User: Which surface of the Flavobacteriales orotate phosphoribosyltransferase does this antibody Fv cover?

Target: MNLSRTTDVIKFKASTVYNYLNNPINYESILADEISEFSMIDAKSFAIKIGSLPKISLEHKSNALERSTSLKSKNEKLSFVFNFIVSEIDESSCNIEINFKGEFSSMMQMMIKPPMNKFLDAISKKVISIDFSK

Starting antibody: VH: EVKLQESGPGLVAPSQSLSITCTVSGFSLEDYPMNWVRQPPGKGLEWLGMIIFMGFTSYNSALKSRLSISKDNSKSQVFLKMNSLQTDDTARYYCARNLQTKSEDKKDYWGQGTSVTVSS VL: DIELTQSPASLAVSLGQRATISCRASKSLKFEDEDLMFWYQQKPGQPPKLLIYLASNRASGVPDRFWGSGSGTDFTLNIHPVEEEDAATYYCQHLSEFRKTFGAGTKLEIK

Modelled complex:
């Protein structure tokens, strides 16, 4: 399963946005409206809580050459990843492609796809409003 | 040795809230969707809702304003809450673990159910 | 919401004969080449038991005399030969649009 959203224009330099995404603690702000809890596990891993559910542990990684970051699930049985890819528009603006990938059965895809699409929509709208200079 | 066991109040007055706990063993709640289903005496099955491993919930559209499903993985428990009970909410309430296509045993698992009577 | 129309409501069949139970969905249940249709058996005083998943696959321990067929909106559960232990109520169920619904049920009696 592969779901994707591209944000509207972000009026910050691509490098500024990438540096913000390259700091794992900043995902608290990115995900704020969709989660009830956020806690760091270690320097590059954190846990989030969506609604009344158990915490989901995610590991942050980055690729500076591609200006991309990822949040990979630490659950061995339920492997998925969120990718954030920064694309420059001009010297003072960019957008972000937010991508969700996972290997799921057809039954599981039917259950995950609608709420995950809503989650991606919400994040892609939230990201436009972030002050990346902080 | 997958086991599911519902525990509920038995008798509840109208307009009160229902809370039922499903205690599971033999698997991790992180890995499986969990469902709640009820059956009024002498009637058919009614799906109430589900909670999936990523935290998303879905509810029967006719009942969703009254339902809340949650879970606690550390206690191996799934919870059903239903508000504003009426006499037609009298039923046997079941929790169930759905079949996964990656499951080795290719079957579902149900609790025995718990009987709830709503009586004035 | 997707509605399931299950027929007949009840059915009496002689031992060794064939029972056929129909379930019709108000919308297609097809998702990525699979039909998200399920069949359950329930005997009095027991929880339901999954018989058929994804329209045509038998769950573990289900005898070959049970089989599901159909696609899209029209589905059937077949039992042949019918045995004494098959006296039960049978339900179809869908998984579509992030929701589930059961059919009204078909009571199978042995003549």
């Amino acid at each position: 399963m592969n779901l994707s959203r591209t944000t509207d224009v972000i009026k910050f330099k691509a490098s500024t946005v990438y540096n913000y995404l390259n700091n794992p603690i900043n995902y608290e702000s990115i995900l704020a409206d969709e989660i009830s809890e956020f806690s760091m596990i270690d320097a590059k891993s954190f846990a989030i809580k969506i609604g009344s559910l158990p915490k989901i542990s995610l590991e942050h990684k980055s690729n500076a050459l591609e200006r991309s970051t990822s949040l990979k699930s630490k659950n061995e049985k339920l492997s998925f990843v969120f990718n954030f890819i920064v694309s420059e528009i001009d010297e003072s603006s960019c957008n972000i492609e937010i991508n969700f990938k996972g290997e799921f059965s057809s039954m599981m895809q039917m259950m995950i796809k609608p709420p995950m699409n809503k989650f991606l929509d919400a994040i892609s709208k939230k990201v436009i409003s972030i002050d990346f200079s902080k | 040795e997958v086991k599911l066991q519902e525990s509920g109040p038995g008798l509840v007055a109208p307009s009160q809230s229902l809370s039922i706990t499903c205690t599971v063993s033999g698997f991790s709640l992180e890995d499986y969707p969990m469902n709640w289903v009820r059956q009024p005496p002498g009637k058919g099955l009614e799906w109430l809702g589900m909670i999936i491993f990523m935290g998303f919930t879905s509810y029967n559209s006719a009942l969703k304003s009254r339902l809340s499903i949650s879970k606690d993985n550390s206690k191996s428990q799934v919870f059903l809450k239903m508000n504003s009970l009426q006499t037609d909410d009298t039923a046997r309430y079941y929790c169930a673990r759905n079949l996964q296509t990656k499951s080795e045993d290719k079957k579902d698992y149900w609790g025995q159910g718990t009987s709830v009577t709503v009586s004035s | 919401d997707i509605e399931l129309t299950q027929s007949p409501a009840s059915l009496a069949v002689s031992l060794g004969q064939r029972a056929t139970i129909s379930c019709r969905a108000s919308k297609s249940l097809k998702f990525e080449d699979e039909d998200l249709m399920f069949w359950y058996q329930q005997k009095p005083g027991q929880p339901p038991k999954l018989l058929i998943y994804l329209a045509s696959n038998r769950a573990s321990g289900v005898p070959d005399r049970f089989w599901g067929s159909g696609s899209g909106t029209d589905f059937t559960l077949n039992i042949h030969p019918v045995e004494e232990e098959d006296a039960a109520t049978y339900y179809c169920q869908h998984l579509s649009e992030f929701r589930k619904t059961f059919g009204a049920g078909t009571k199978l009696e042995i003549k």

Expert: It covers a methionine-rich helical stretch, S106 to F119, and neighboring strands and loops that include K77, L78 and F80. Antibody residues carry VH or VL, and unlabelled residues are the target's. Numbering runs sequentially along each chain. All structures and binding changes here are computed predictions, not observations. Each step builds on the best design so far, the reference.

User: What does VH F53->L do?

Expert: The phenylalanine lies against L78, F104, M108 and I112. Predicted binding is reduced, so the reference stays. No reliable pose emerges, but leucine may fill this hydrophobic patch less fully.

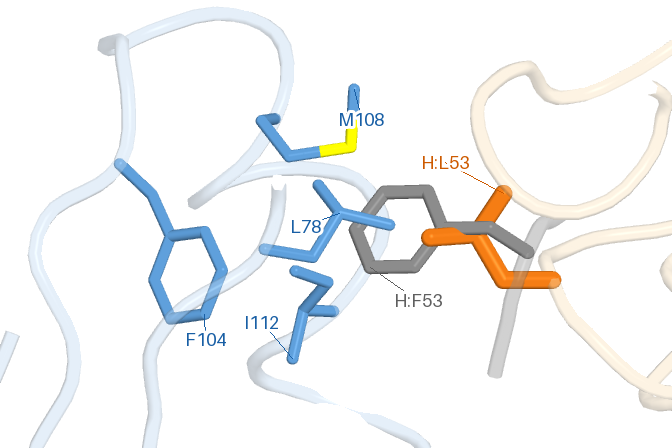
VH F53->L is overlaid on the earlier pose near L78, F104, M108 and I112, with the old side chain gray, the new orange and the target blue. Only one of the repeated predictions is pictured each time, with dashes for its possible hydrogen bonds; the discussion ignores those that don't recur across predictions.

User: What about VH M54->I with VL E34->L and VL L95->M?

Expert: VH M54 touches F80 and M116, VL E34 hydrogen-bonds to S106, and VL L95 meets M107, M110 and M111. The set underperforms in silico and is dropped. Its geometry is uncertain, though leucine cannot keep the glutamate's hydrogen bond.

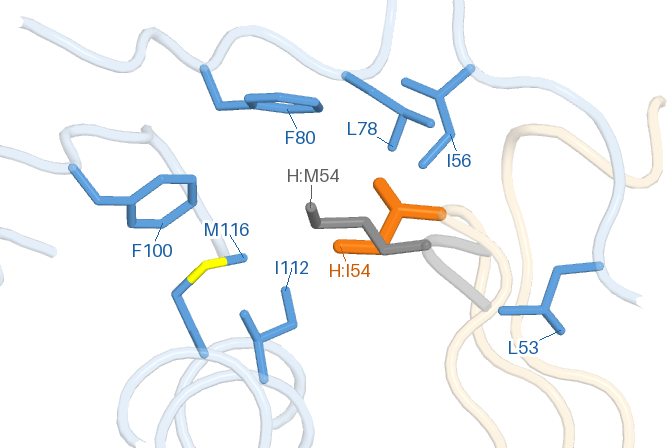
VH M54->I is shown near I56, F80 and M116.

User: And VH M54->L, VH F56->Y, VL E32->P and VL F98->Y?

Expert: Beside VH M54, VH F56 contacts P115 and M116. VL E32 grazes S106 and Q109, while VL F98 covers M111, P114 and P115. This step is predicted to weaken binding and is discarded. With no dependable pose, the cause remains open.

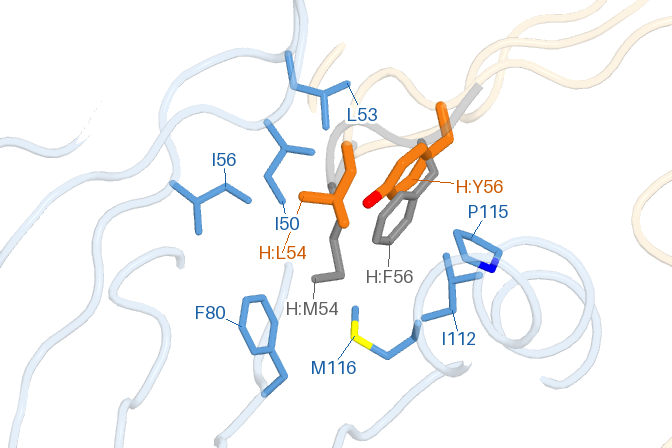
VH M54->L and VH F56->Y appear with F80, P115 and M116.

User: How does VL F31->Y fare alone?

Expert: The ring rests on S106, Q109 and M110. Predicted binding is improved, making this the reference. Tyrosine keeps the same partners, so contacts do not explain the gain, though its hydroxyl may suit this partly polar spot.

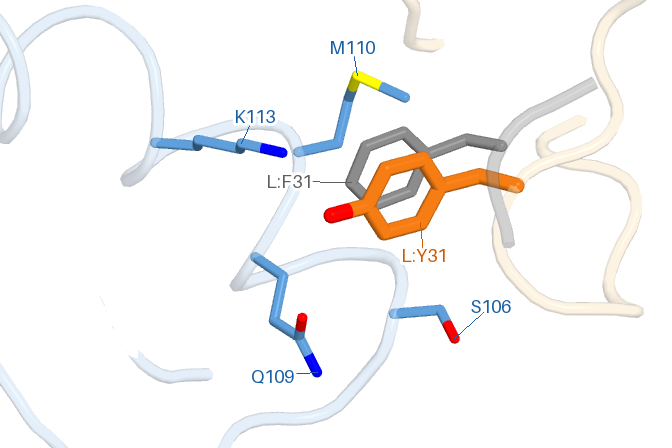
VL F31->Y is drawn beside S106, Q109 and M110.

User: What follows from VL E32->K, VL L36->M and VL F98->A?

Expert: The glutamate skims S106 and Q109, the leucine touches M110, and the phenylalanine covers M111, P114 and P115. The trio is predicted to stabilize the complex and is kept.

VL K32 and VL Y31 now both hydrogen-bond to Q109. VL M36 meets S106 and M107, while VL E34 leaves S106. VL A98 retains M111 and P114 and forms a backbone-to-backbone hydrogen bond with M110. A smaller side chain may let the loop approach the helix, but no mutation is tested alone.

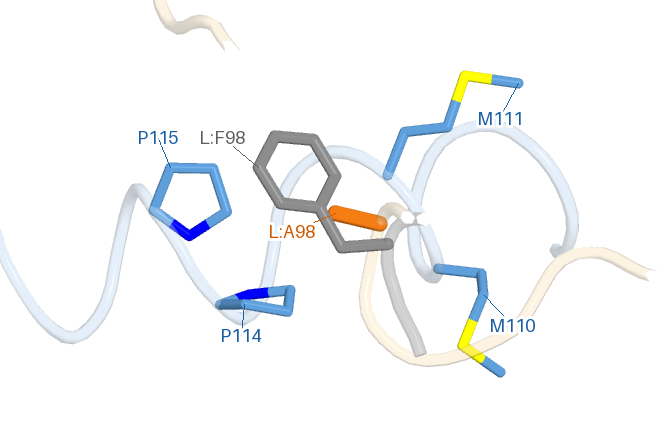
VL F98->A is shown with M110, M111, P114 and P115.

User: What about VH P33->S, VH I51->M, VL Y31->H and VL L54->Y?

Expert: VH P33 touches M108 and M111, VH I51 meets target L53, and VL L54 meets M107. VL Y31 lies along S106, Q109 and M110. Predicted binding is sharply reduced, and the reference stands. The pose is unresolved, but more polar side chains may suit the methionines poorly.

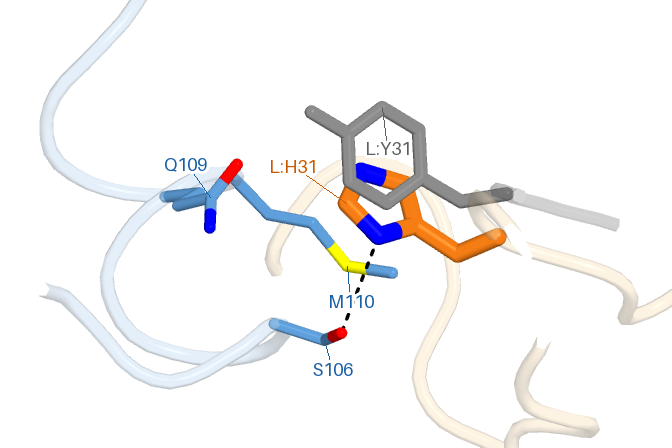
VL Y31->H appears beside S106, Q109 and M110.

User: And VH F53->Y, VH L99->F and VL L54->Y?

Expert: In the reference, VH F53 contacts L78, F80, F104 and I112, and both leucines touch M107. The combination is predicted to be very harmful and is dropped. Without a trustworthy pose, buried hydroxyls and crowding around M107 are only possibilities.

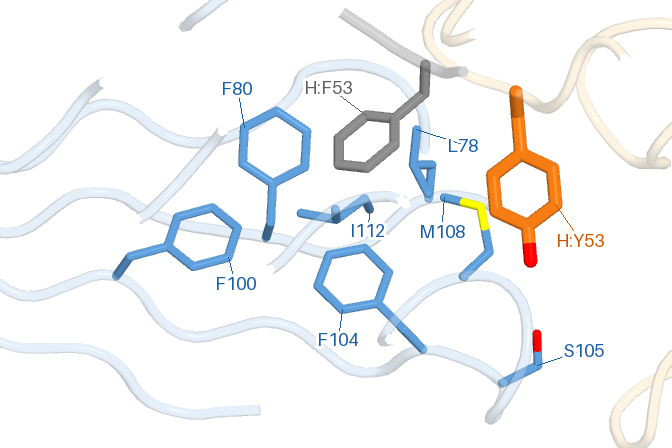
VH F53->Y is drawn among L78, F80, F104 and I112.

User: What happens with VH F53->L, VH M54->F and VH F56->W?

Expert: VH F53 sits as just described. VH M54 reaches I56, F80, F82 and M116, and VH F56 reaches P115, M116 and F119. This variant outperforms in silico and becomes the reference.

VH L53 keeps L78, F104 and I112, VH F54 spans I50, I56, F80 and M116, and VH W56 retains its predecessor's partners. The larger aromatic neighbors may fill the hydrophobic surface enough to accommodate a leucine that underperforms alone.

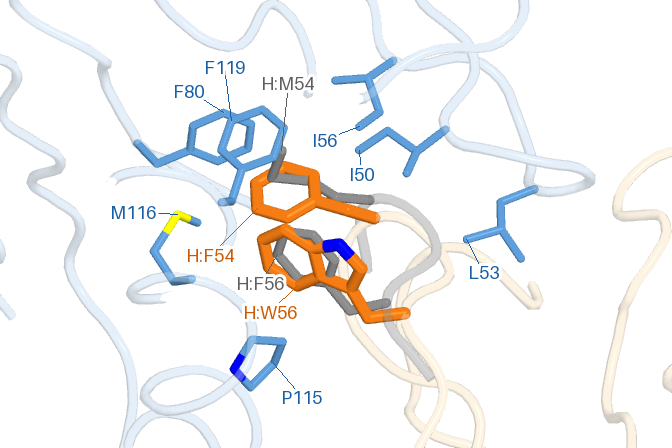
VH M54->F and VH F56->W are shown with I50, F80, M116 and F119.

User: How about VH E30->I, VL M36->Q and VL L95->F?

Expert: VH E30 brushes N75 and L78, VL M36 touches S106 and M107, and VL L95 nestles among M107, M110 and M111. The step is predicted to destabilize the complex greatly and is rejected. No clear pose results, though phenylalanine may be too bulky for that methionine cluster.

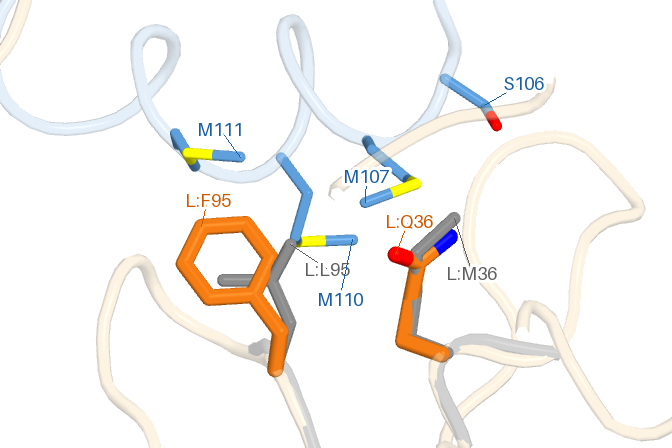
VL L95->F and VL M36->Q are overlaid on the earlier pose near S106, M107, M110 and M111.

User: What do VH N98->D, VH K102->E, VL L54->F and VL E97->D do?

Expert: VH N98 grazes M111, VH K102 hydrogen-bonds to the backbone of target E103, VL L54 touches M107, and VL E97 skims M110 and P114. Together the mutations are predicted to strengthen binding, and they carry forward.

VH D98 and VL F54 contact M107, which VL M36 gives up. VH E102 rests on S105, and VL D97 stays peripheral. Repacking around M107 may help, but individual contributions cannot be separated.

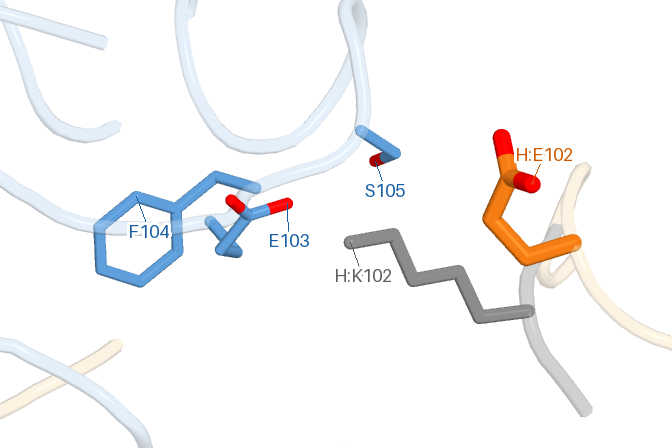
VH K102->E appears with target E103, F104 and S105.

User: And VH D31->E, VH L53->F and VH D98->E?

Expert: VH D31 forms a salt bridge with K77, VH L53 touches L78, F104 and I112, and VH D98 meets M107. Predicted binding is reduced, so the reference holds. The salt bridge survives, and the larger residues add packing against K77, M108 and M111, respectively. These contacts do not explain the loss.

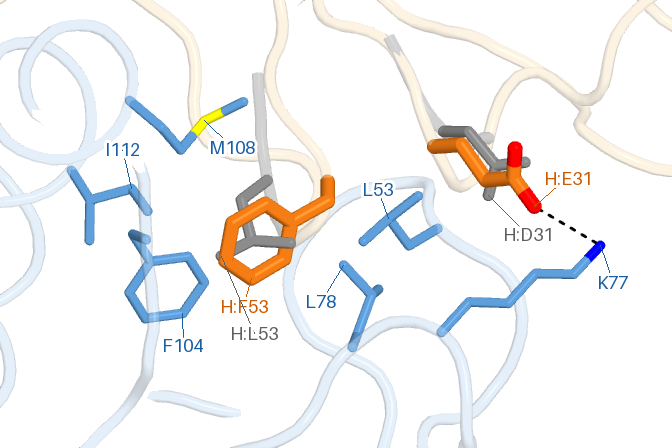
VH L53->F and VH D31->E are drawn near K77, L78, F104 and M108.

User: What about VH I52->R alone?

Expert: The isoleucine lies against M111 and I112. Arginine is predicted to weaken binding severely and is not kept. Its placement is uncertain, but a long, charged side chain probably fits badly on this nonpolar face.

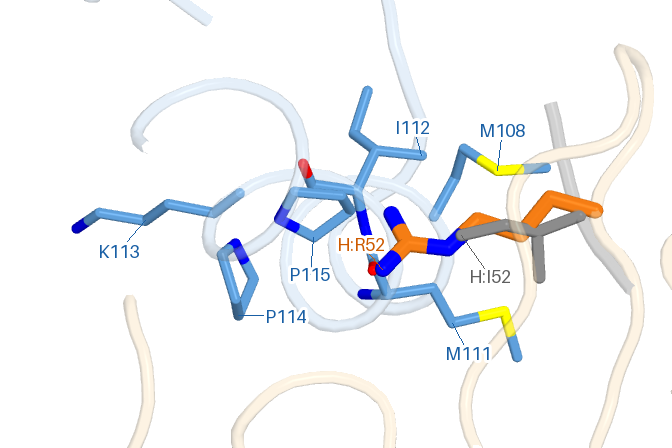
VH I52->R is overlaid on the earlier pose beside M111 and I112.

User: How do VH F54->L, VL Y31->R and VL L95->T fare?

Expert: VH F54 spans I50, I56, F80 and M116, VL Y31 hydrogen-bonds to Q109, and VL L95 sits in the methionine cluster. The variant underperforms badly in silico and is discarded. There is no credible pose, but losing two rings and a hydrophobic leucine plausibly costs packing.

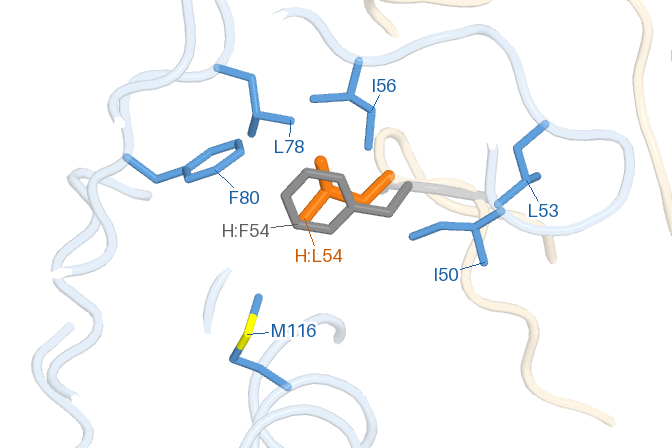
VH F54->L is shown with I50, I56, F80 and M116.

User: What about VH P33->F, VH I52->L, VH F54->L and VH L99->D?

Expert: VH P33 touches M108 and M111, VH I52 touches M111 and I112, VH F54 covers the F80 patch, and VH L99 meets M107. Predicted binding is greatly reduced, leaving the reference in place.

VH L52 loses I112, VH L54 reaches only I56 and L78, and VH D99 hardly meets M107. VH L53 also loses F104 and I112. Gains elsewhere, including VH F33 on I112, apparently cannot offset the disrupted hydrophobic packing.

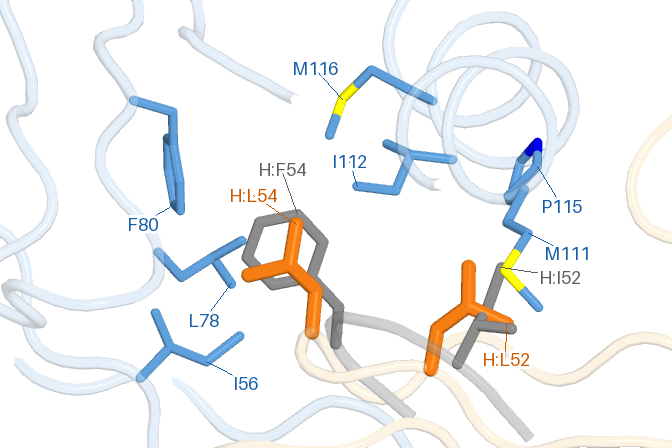
VH F54->L and VH I52->L appear near I56, L78, M111 and I112.

User: And VH F54->M, VL F38->P and VL A98->S?

Expert: VH F54 covers the same patch, VL F38 touches M107, and VL A98 meets M110, M111 and P114. This step is predicted to be strongly harmful and is dropped.

VH M54 misses M116, VL P38 makes no lasting contact, and VH D98 loses M107. VL S98 keeps the M110 backbone bond and adds a hydrogen bond to the M111 backbone, but loses P114. Uncovering M107 may matter, and proline may distort the antibody backbone.

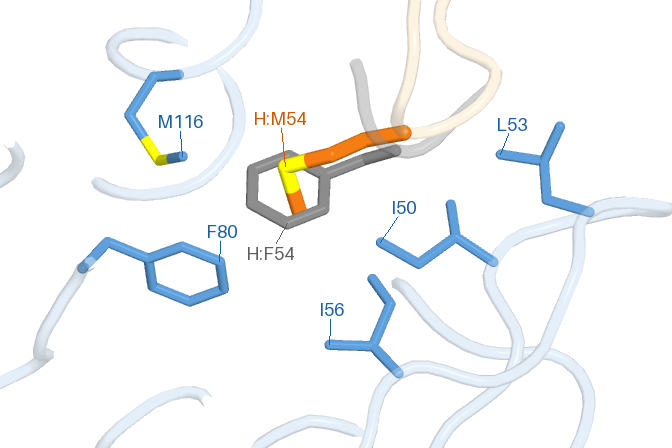
VH F54->M is drawn with I50, I56, F80 and M116.

User: Which design is best overall?

Expert: The reference from step ten far outperforms the start in silico, with a confidently modelled interface. It carries VH L53, VH F54, VH W56, VH D98 and VH E102, plus VL Y31, VL K32, VL M36, VL F54, VL D97 and VL A98.

Its sequence: VH: EVKLQESGPGLVAPSQSLSITCTVSGFSLEDYPMNWVRQPPGKGLEWLGMIILFGWTSYNSALKSRLSISKDNSKSQVFLKMNSLQTDDTARYYCARDLQTESEDKKDYWGQGTSVTVSS VL: DIELTQSPASLAVSLGQRATISCRASKSLKYKDEDMMFWYQQKPGQPPKLLIYFASNRASGVPDRFWGSGSGTDFTLNIHPVEEEDAATYYCQHLSDARKTFGAGTKLEIK

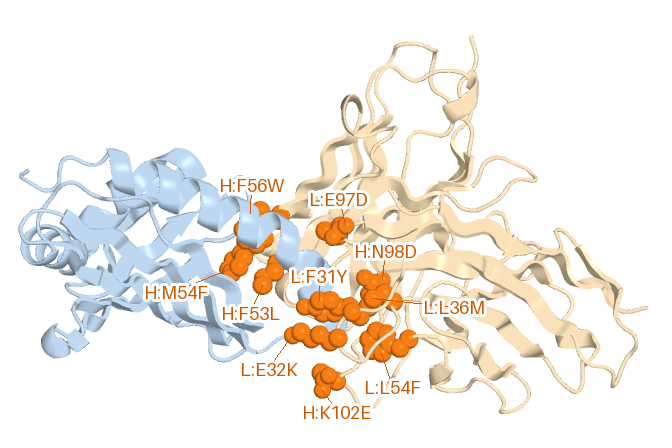
The whole complex shows the target in pale blue and the antibody in pale orange, with changed side chains as orange spheres.

User: What does this target want from a binder?

Expert: The predictions favor a hydrophobic CDR-H2: isoleucine at VH 52 against M111 and I112, and large aromatics at VH 54 and VH 56 over F80, M116 and F119. Leucine at VH 53 is favored only alongside those rings.

Along the helix, they favor nonpolar VH P33, VH L99, VL F38, VL F54 and VL L95 around the methionines, with small VL A98 near the M110 backbone. Polar partners complete the interface: VL Y31 and VL K32 for Q109, and VH D31 for K77.

They argue against arginine at VH 52. Less certainly, because those mutations come in groups, they also disfavor smaller residues at VH 54, replacing VL L95, and putting tyrosine at VH 53 or VL 54, aspartate at VH 99 or proline at VL 38.